The binder covers a surface of strands and loops on a DUF302 domain-containing protein from Nonomuraea, where hydrophobic side chains lie among acidic residues and exposed backbone. The binder is a 73-residue miniprotein with four strands and a helix.

Target sequence: MNDYLDTKTLLYTAPDGTYFDVIDALPDAPAGSVIVNVSGILFGLEPDDLAQVLAMLGPNAQHGQITIPISDPDGTLWLTATSDPHGLILNVSFPACGSNGQVTLPHDQADAVRAAVEEVTSGE

Starting binder: MRIFFNEAKGKIYNNALFKLKGRRRLLRLVWDLKKKEPVKVRFMGLPEELEEEDVEELMEVIERVVEEVKKRL

Modelled complex:
Amino acid sequence: MNDYLDTKTLLYTAPDGTYFDVIDALPDAPAGSVIVNVSGILFGLEPDDLAQVLAMLGPNAQHGQITIPISDPDGTLWLTATSDPHGLILNVSFPACGSNGQVTLPHDQADAVRAAVEEVTSGE
Amino acid sequence: MRIFFNEAKGKIYNNALFKLKGRRRLLRLVWDLKKKEPVKVRFMGLPEELEEEDVEELMEVIERVVEEVKKRL
């Protein structure tokens, strides 16, 4: 039965209305991939890139900044992850589509994010 | 269906998650605010072969996303 409406709650919504979610990968994605939703920009994140991002989130996370180029059918999307004591800032630039998005994940969300990733990747 | 919006540079970037044949698929539709029409329509995650019923359902998804975009203008 096809369902045109899905009302599932977002994993994290920031006070400023930006948000983050982790969603099951599309059927043709590499194993271990997820879809990441950063304030309305959805893109696939493969397991090696996902692991790098997750390592920057949590009470013992390494601080710093990385930029990951992501191949999308509509062109390259740039994910910049910046971690400091306040949290993990995810910045998404998608110039080919003229769009951008951002969300800051507090470090205390690390367990919830990892649990969501495990849930969507373990059912494959 | 879940529809997500992101507005930048005079366009509304829409991603809609929906199911076809029990599997998650994605529609990307970019609406141009000045032209007041879609300038990009792309489906992702579709099966290799589509039946006529599938094509009809895909067209309905596009229509629903356009309708939702117009409600938010």

Nothing here is measured: all structures and binding effects are computational predictions. Each trial mutates the running best, which at first is the starting binder.

## Trial 1: position 8

Q: Binder A8, in the first strand, only grazes target G98, S99 and N100. Is A to L at position 8 harmful or helpful to the complex?

A: Neither; it is predicted to be roughly neutral, and the running best stands. Leucine rests against those residues, apparently to little benefit.

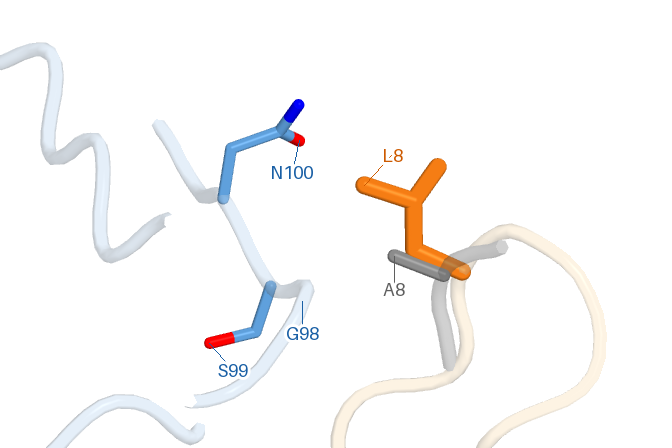
A to L at position 8 near target G98, S99 and N100, with the old side chain gray, the new one orange and target residues blue. Only one of the repeated predictions is pictured each time, with dashes for its possible hydrogen bonds; only those that persist from model to model count as bonds in the text.

## Trial 2: position 4

Q: Binder F4, in the first strand, lies against target Y19, G40 and L42. Does F to L at position 4 make this a weaker binder?

A: Yes, far weaker in the prediction, so F4 stays. Leucine reaches only L42, and binder M1 loses its backbone hydrogen bond to target Y4. The ring probably spans a patch that leucine cannot cover.

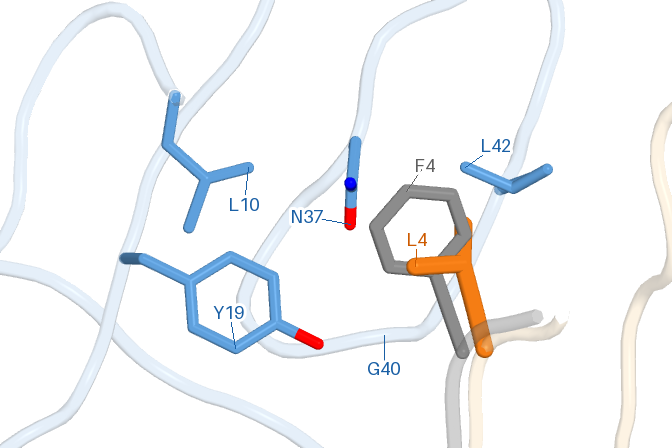
F to L at position 4, with target Y19, G40 and L42.

## Trial 3: position 4

Q: With the same ring contacts at stake, is F to Q at position 4 predicted to improve on the running best?

A: No, it is a step backward and is dropped. Glutamine touches target L42 and hydrogen-bonds to Y19 and N37, which seems to compensate only partly for the missing ring.

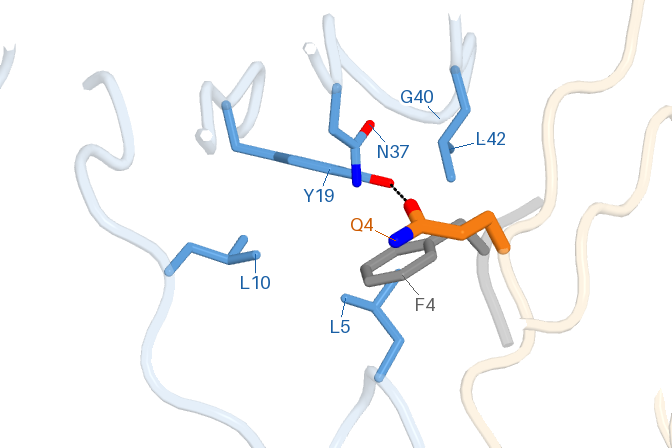
F to Q at position 4, with target Y19, N37 and L42.

## Trial 4: positions 6 and 8

Q: In the first strand, binder N6 hydrogen-bonds to the backbone of target S39 and N100 and touches I41, while binder A8 skims the surface. What verdict would you give N to S at position 6 with A to I at position 8?

A: Unfavourable; predicted binding goes down, and neither is kept. Neither new residue holds a steady contact, and binder M1 loses its backbone bond to target Y4. Serine may be too short, though the two effects cannot be separated.

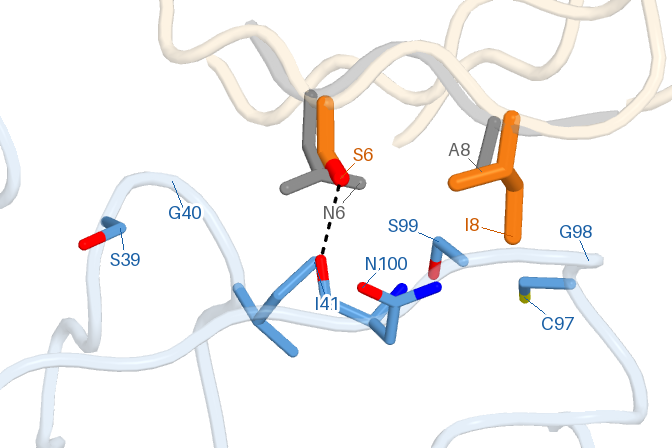
N to S at position 6 and A to I at position 8, with target S39, I41 and N100.

## Trial 5: positions 13 and 42

Q: Binder Y13, in the second strand, meets target I41, F94, C97 and S99. Binder R42, in the fourth, touches target P73 and forms a salt bridge with D74. Is Y to F at position 13 with R to Y at position 42 harmful or helpful?

A: Harmful, as modelled, so both are dropped. F13 keeps the old contacts. Y42 hydrogen-bonds to target D72 and touches D74, but the salt bridges to D74 from binder positions 42 and 28 vanish. Lost charge pairing is a plausible cause, although neither mutation is tested alone.

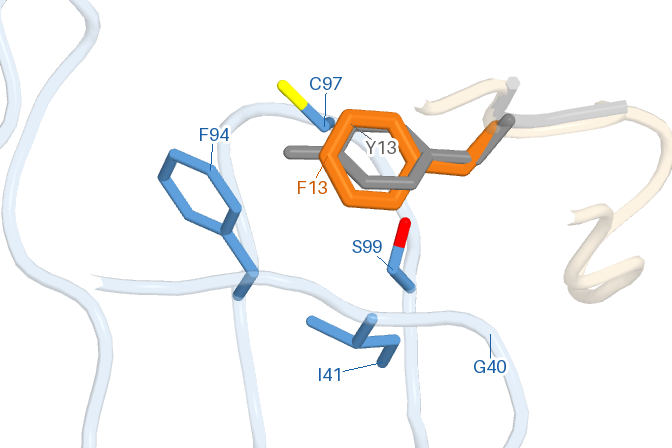
Y to F at position 13, with target I41, F94, C97 and S99.

## Trial 6: position 57

Q: Binder E57, in the helix, hydrogen-bonds to target N2. Does E to D at position 57 weaken binding?

A: No, predicted binding is about unchanged, and E57 stays. The shorter aspartate makes no lasting contact, suggesting that this bond matters little.

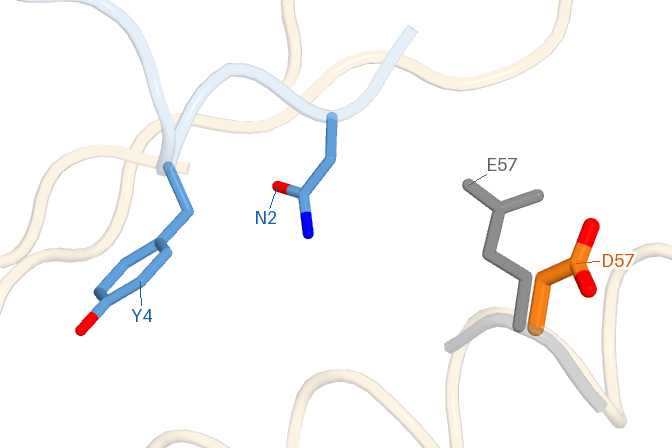
E to D at position 57, with target N2 and Y4.

## Trial 7: position 1

Q: Binder M1, in a terminal loop, pairs its backbone with that of target D3, Y4 and D6 and leans on Y4. Is M to S at position 1 predicted to be an improvement?

A: No, a step backward, so M1 stays. Serine merely brushes target Y4 and L5, and binder R2 and F4 lose some packing. Methionine's bulk may help hold the backbones together.

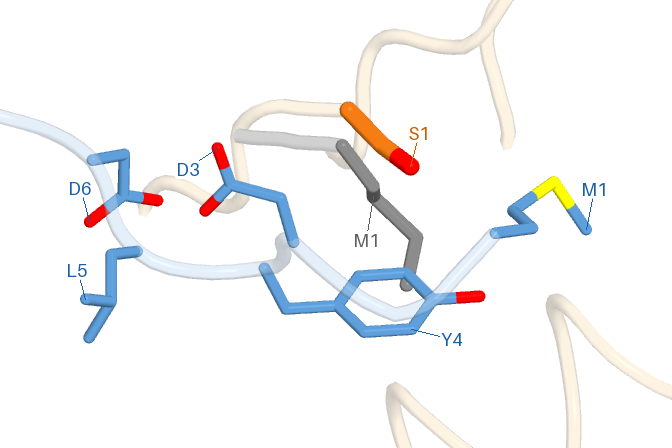
M to S at position 1, with target D3, Y4, L5 and D6.

## Trial 8: position 28

Q: Binder R28, in the third strand, forms salt bridges with target D72 and D74, hydrogen-bonds to the L42 backbone and touches F94. What verdict would you give R to K at position 28?

A: Unfavourable; computed binding goes down, and R28 stays. Of those contacts, lysine keeps only the D72 bridge. Charge alone seems insufficient: arginine's broad guanidinium group can engage several partners at once.

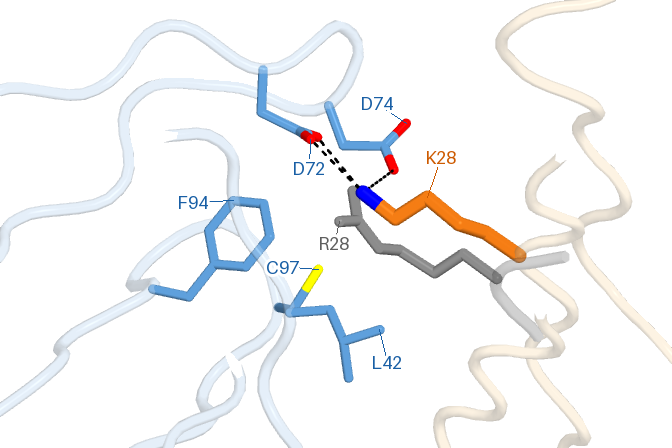
R to K at position 28, with target L42, D72, D74 and F94.

## Trial 9: position 15

Q: Binder N15, in the second strand, hydrogen-bonds to the backbone of target G40 and touches L42. Is N to F at position 15 harmful or helpful?

A: Very harmful in the prediction, so it is dropped. The ring lies on target I41 and L42 but cannot make the hydrogen bond, and binder M1 and M44 lose contacts. It probably crowds a site suited to a small polar group.

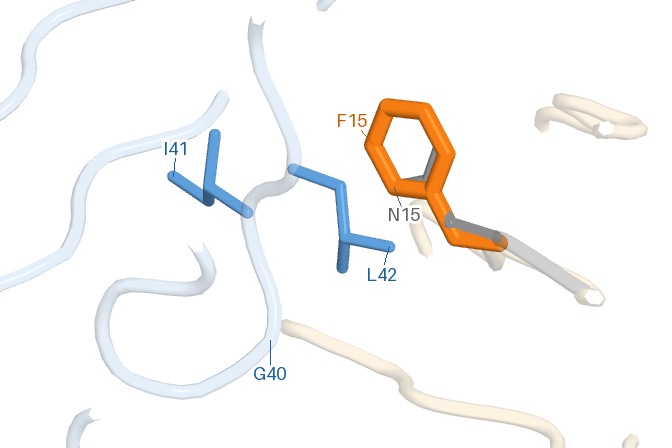
N to F at position 15, with target G40, I41 and L42.

## Trial 10: position 9

Q: Binder K9, in a loop, hardly reaches target G98. Does K to N at position 9 make this a weaker binder?

A: No, a stronger one by prediction, and it becomes the running best. Asparagine settles against G98 and hydrogen-bonds to its backbone, while binder R2 loses packing with target K8. A short amide likely fits this gap better than a long, mobile lysine.

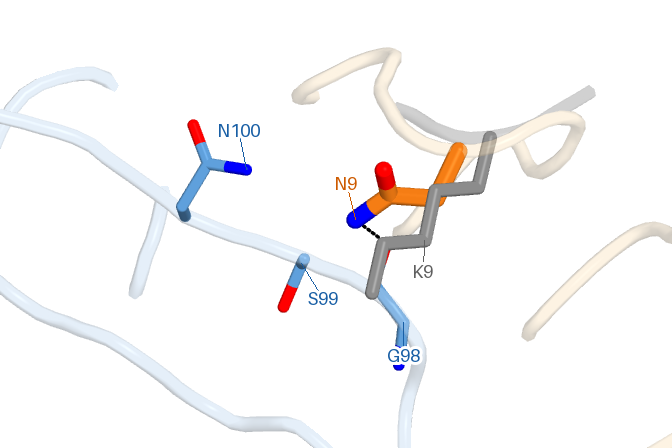
K to N at position 9, with target G98, S99 and N100.

## Trial 11: positions 23 and 44

Q: Binder R23, in the third strand, rests on target P27, and binder M44, in the fourth, on target P73. Is R to M at position 23 with M to F at position 44 predicted to improve on the running best?

A: No, it is roughly equal, and neither is kept. Each new side chain meets the same proline as before, so this may simply trade one nonpolar contact for another.

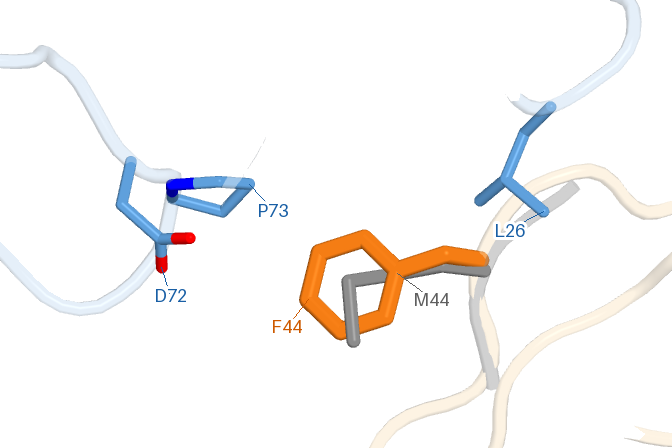
M to F at position 44, with target L26, D72 and P73.

## Trial 12: position 14

Q: Binder N14, in the second strand, has no stable contact with the target. What verdict would you give N to A at position 14?

A: Neutral; predicted binding is flat, and N14 stays. Alanine makes no steady contact either. Strand side chains alternate sides, so this one probably faces away.

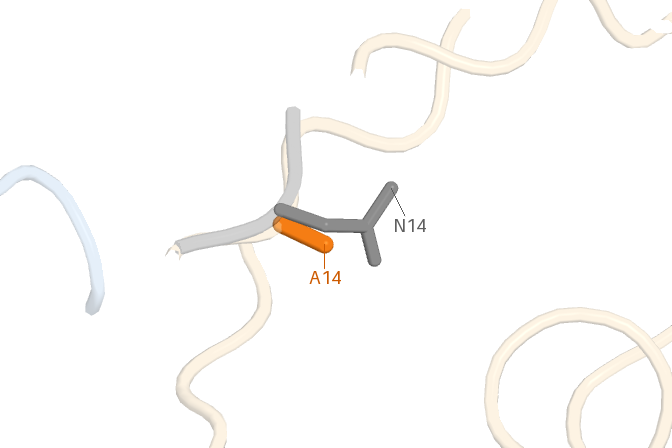
N to A at position 14, with no target residue near enough to draw.

## Trial 13: positions 6 and 73

Q: Binder N6 bonds to the backbone of target S39 and N100 and touches G40 and I41. Binder L73, at the chain's end, has no steady target partner. Is N to R at position 6 with L to Q at position 73 harmful or helpful?

A: Helpful, as computed, and both enter the running best. Arginine preserves those contacts and adds a hydrogen bond to target S99, though binder N9 and Y13 lose some packing. Q73 stays off the interface. Arginine's reach may explain the gain, but neither mutation is isolated.

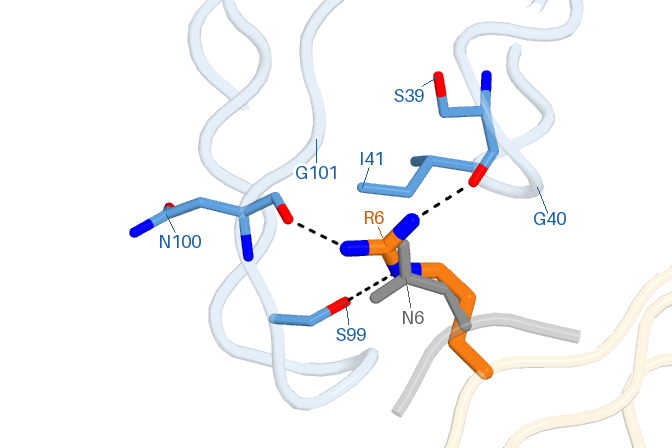
N to R at position 6, with target S39, I41, S99 and N100.

## Trial 14: position 64

Q: Binder R64, in the helix, makes no lasting target contact. Does R to Y at position 64 weaken binding?

A: No, modelled binding is about the same, and R64 stays. Tyrosine also finds no steady partner, which probably explains the indifference.

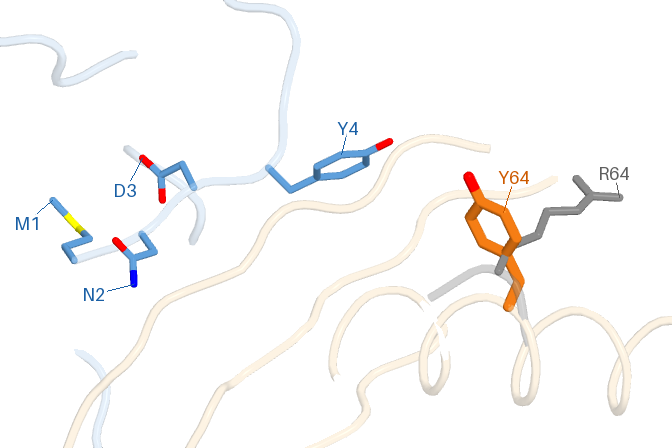
R to Y at position 64, with target N2, D3 and Y4.

## Trial 15: position 44

Q: Binder M44 sits against target P73. Is M to W at position 44 predicted to be an improvement?

A: No, a large step backward, and it is dropped. Tryptophan touches target L26, P73 and D74, but binder F4 loses target Y19 and binder L17 loses target L42, even as other contacts form. Since phenylalanine is tolerated in trial 11, the larger ring may exceed the available room and shift the sheet.

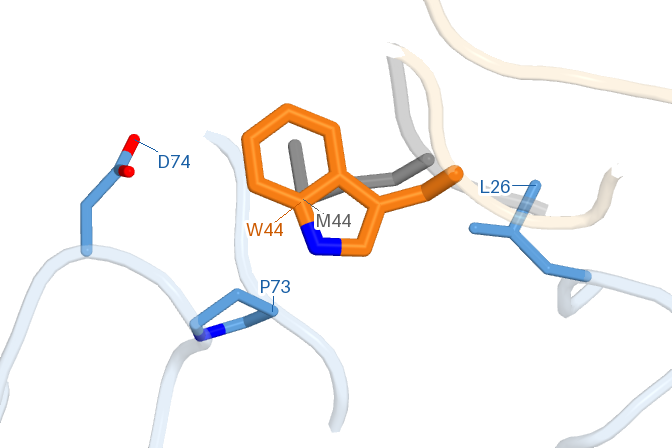
M to W at position 44, with target L26, P73 and D74.

## Trial 16: position 13

Q: In the running best, binder Y13 now touches target C97 and G98. What verdict would you give Y to M at position 13?

A: Favourable; predicted binding goes up, making this the running best. Methionine nestles against target I41, F94 and C97, restoring hydrophobic contacts lost in trial 13. Its flexibility probably helps it fit, though contacts also shift elsewhere, including the loss of binder R2's salt bridge to target D21.

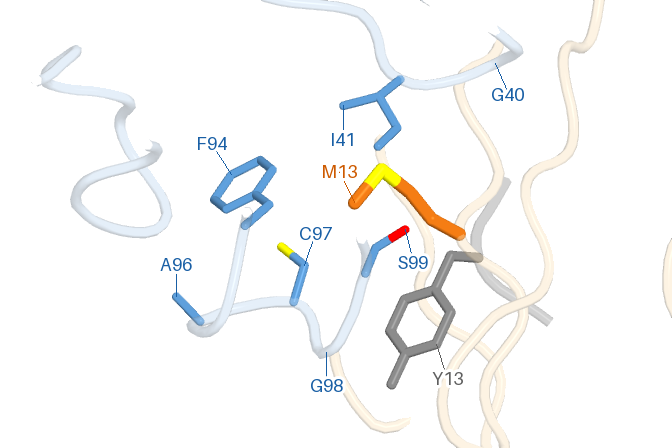
Y to M at position 13, with target I41, F94, C97 and G98.

## Trial 17: positions 3 and 71

Q: Binder I3, in the first strand, and K71, in the helix, have no steady target contacts. Is I to T at position 3 with K to G at position 71 harmful or helpful?

A: Neither; the prediction is roughly neutral, and the running best stands. Both new residues stay off the interface. Binder R2 gains contact with target L5, and binder F4 with target L10, without evident benefit.

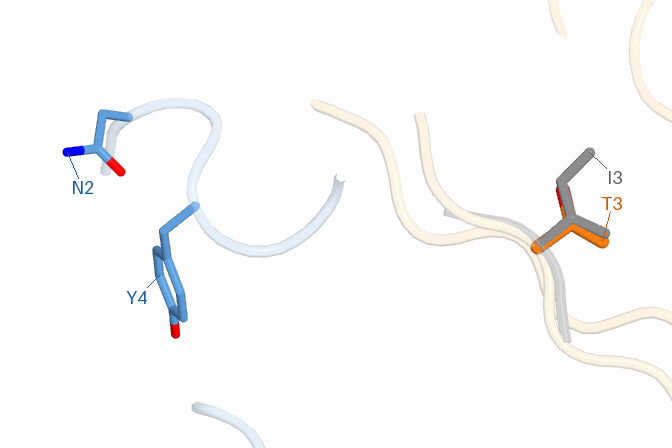
I to T at position 3, with target N2 and Y4.

## Trial 18: positions 3 and 26

Q: Binder I3 lacks a steady partner, while binder L26, in the third strand, touches the target's own L26. Does I to L at position 3 with L to F at position 26 make this a weaker binder?

A: Yes, weaker by prediction, so both are dropped. Binder L3 reaches target L5, and binder F26 meets target L26 and L42. These added contacts do not explain the decline, and either mutation could be responsible.

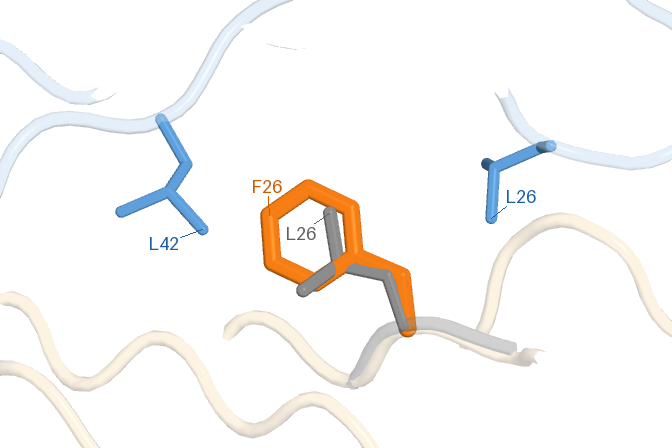
L to F at position 26, with target L26 and L42.

## The overall best

The best design comes from trial 16 and is predicted to bind far better than the start, with a confidently modelled interface. It carries N to R at position 6, K to N at position 9, Y to M at position 13 and L to Q at position 73.

Final binder: MRIFFREANGKIMNNALFKLKGRRRLLRLVWDLKKKEPVKVRFMGLPEELEEEDVEELMEVIERVVEEVKKRQ

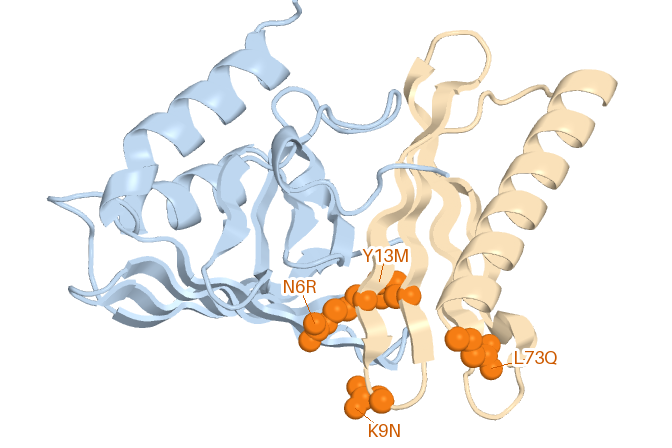
The final complex, with the target pale blue, the binder pale orange and side chains that differ from the start as orange spheres.

## What this target wants

The predictions favour a sheet that fits nonpolar side chains to the target's hydrophobic patches: an aromatic ring at binder position 4 over target Y19 and L42, and a flexible methionine at 13 against target I41, F94 and C97. Exposed target backbone suits hydrogen-bonding side chains, with binder N15 reaching target G40, binder N9 reaching target G98, and binder R6 reaching target N100. For the acidic loop bearing target D72 and D74, they favour arginine at binder position 28 and probably at 42.

They argue against replacing the ring at binder position 4 with leucine or glutamine, or placing phenylalanine at 15, lysine at 28 or tryptophan at 44. Serine at 1 also fares poorly, although binder M1 is not among the final contacts. Extra contact alone is an unreliable guide to predicted binding, especially when added bulk disturbs neighbouring interactions.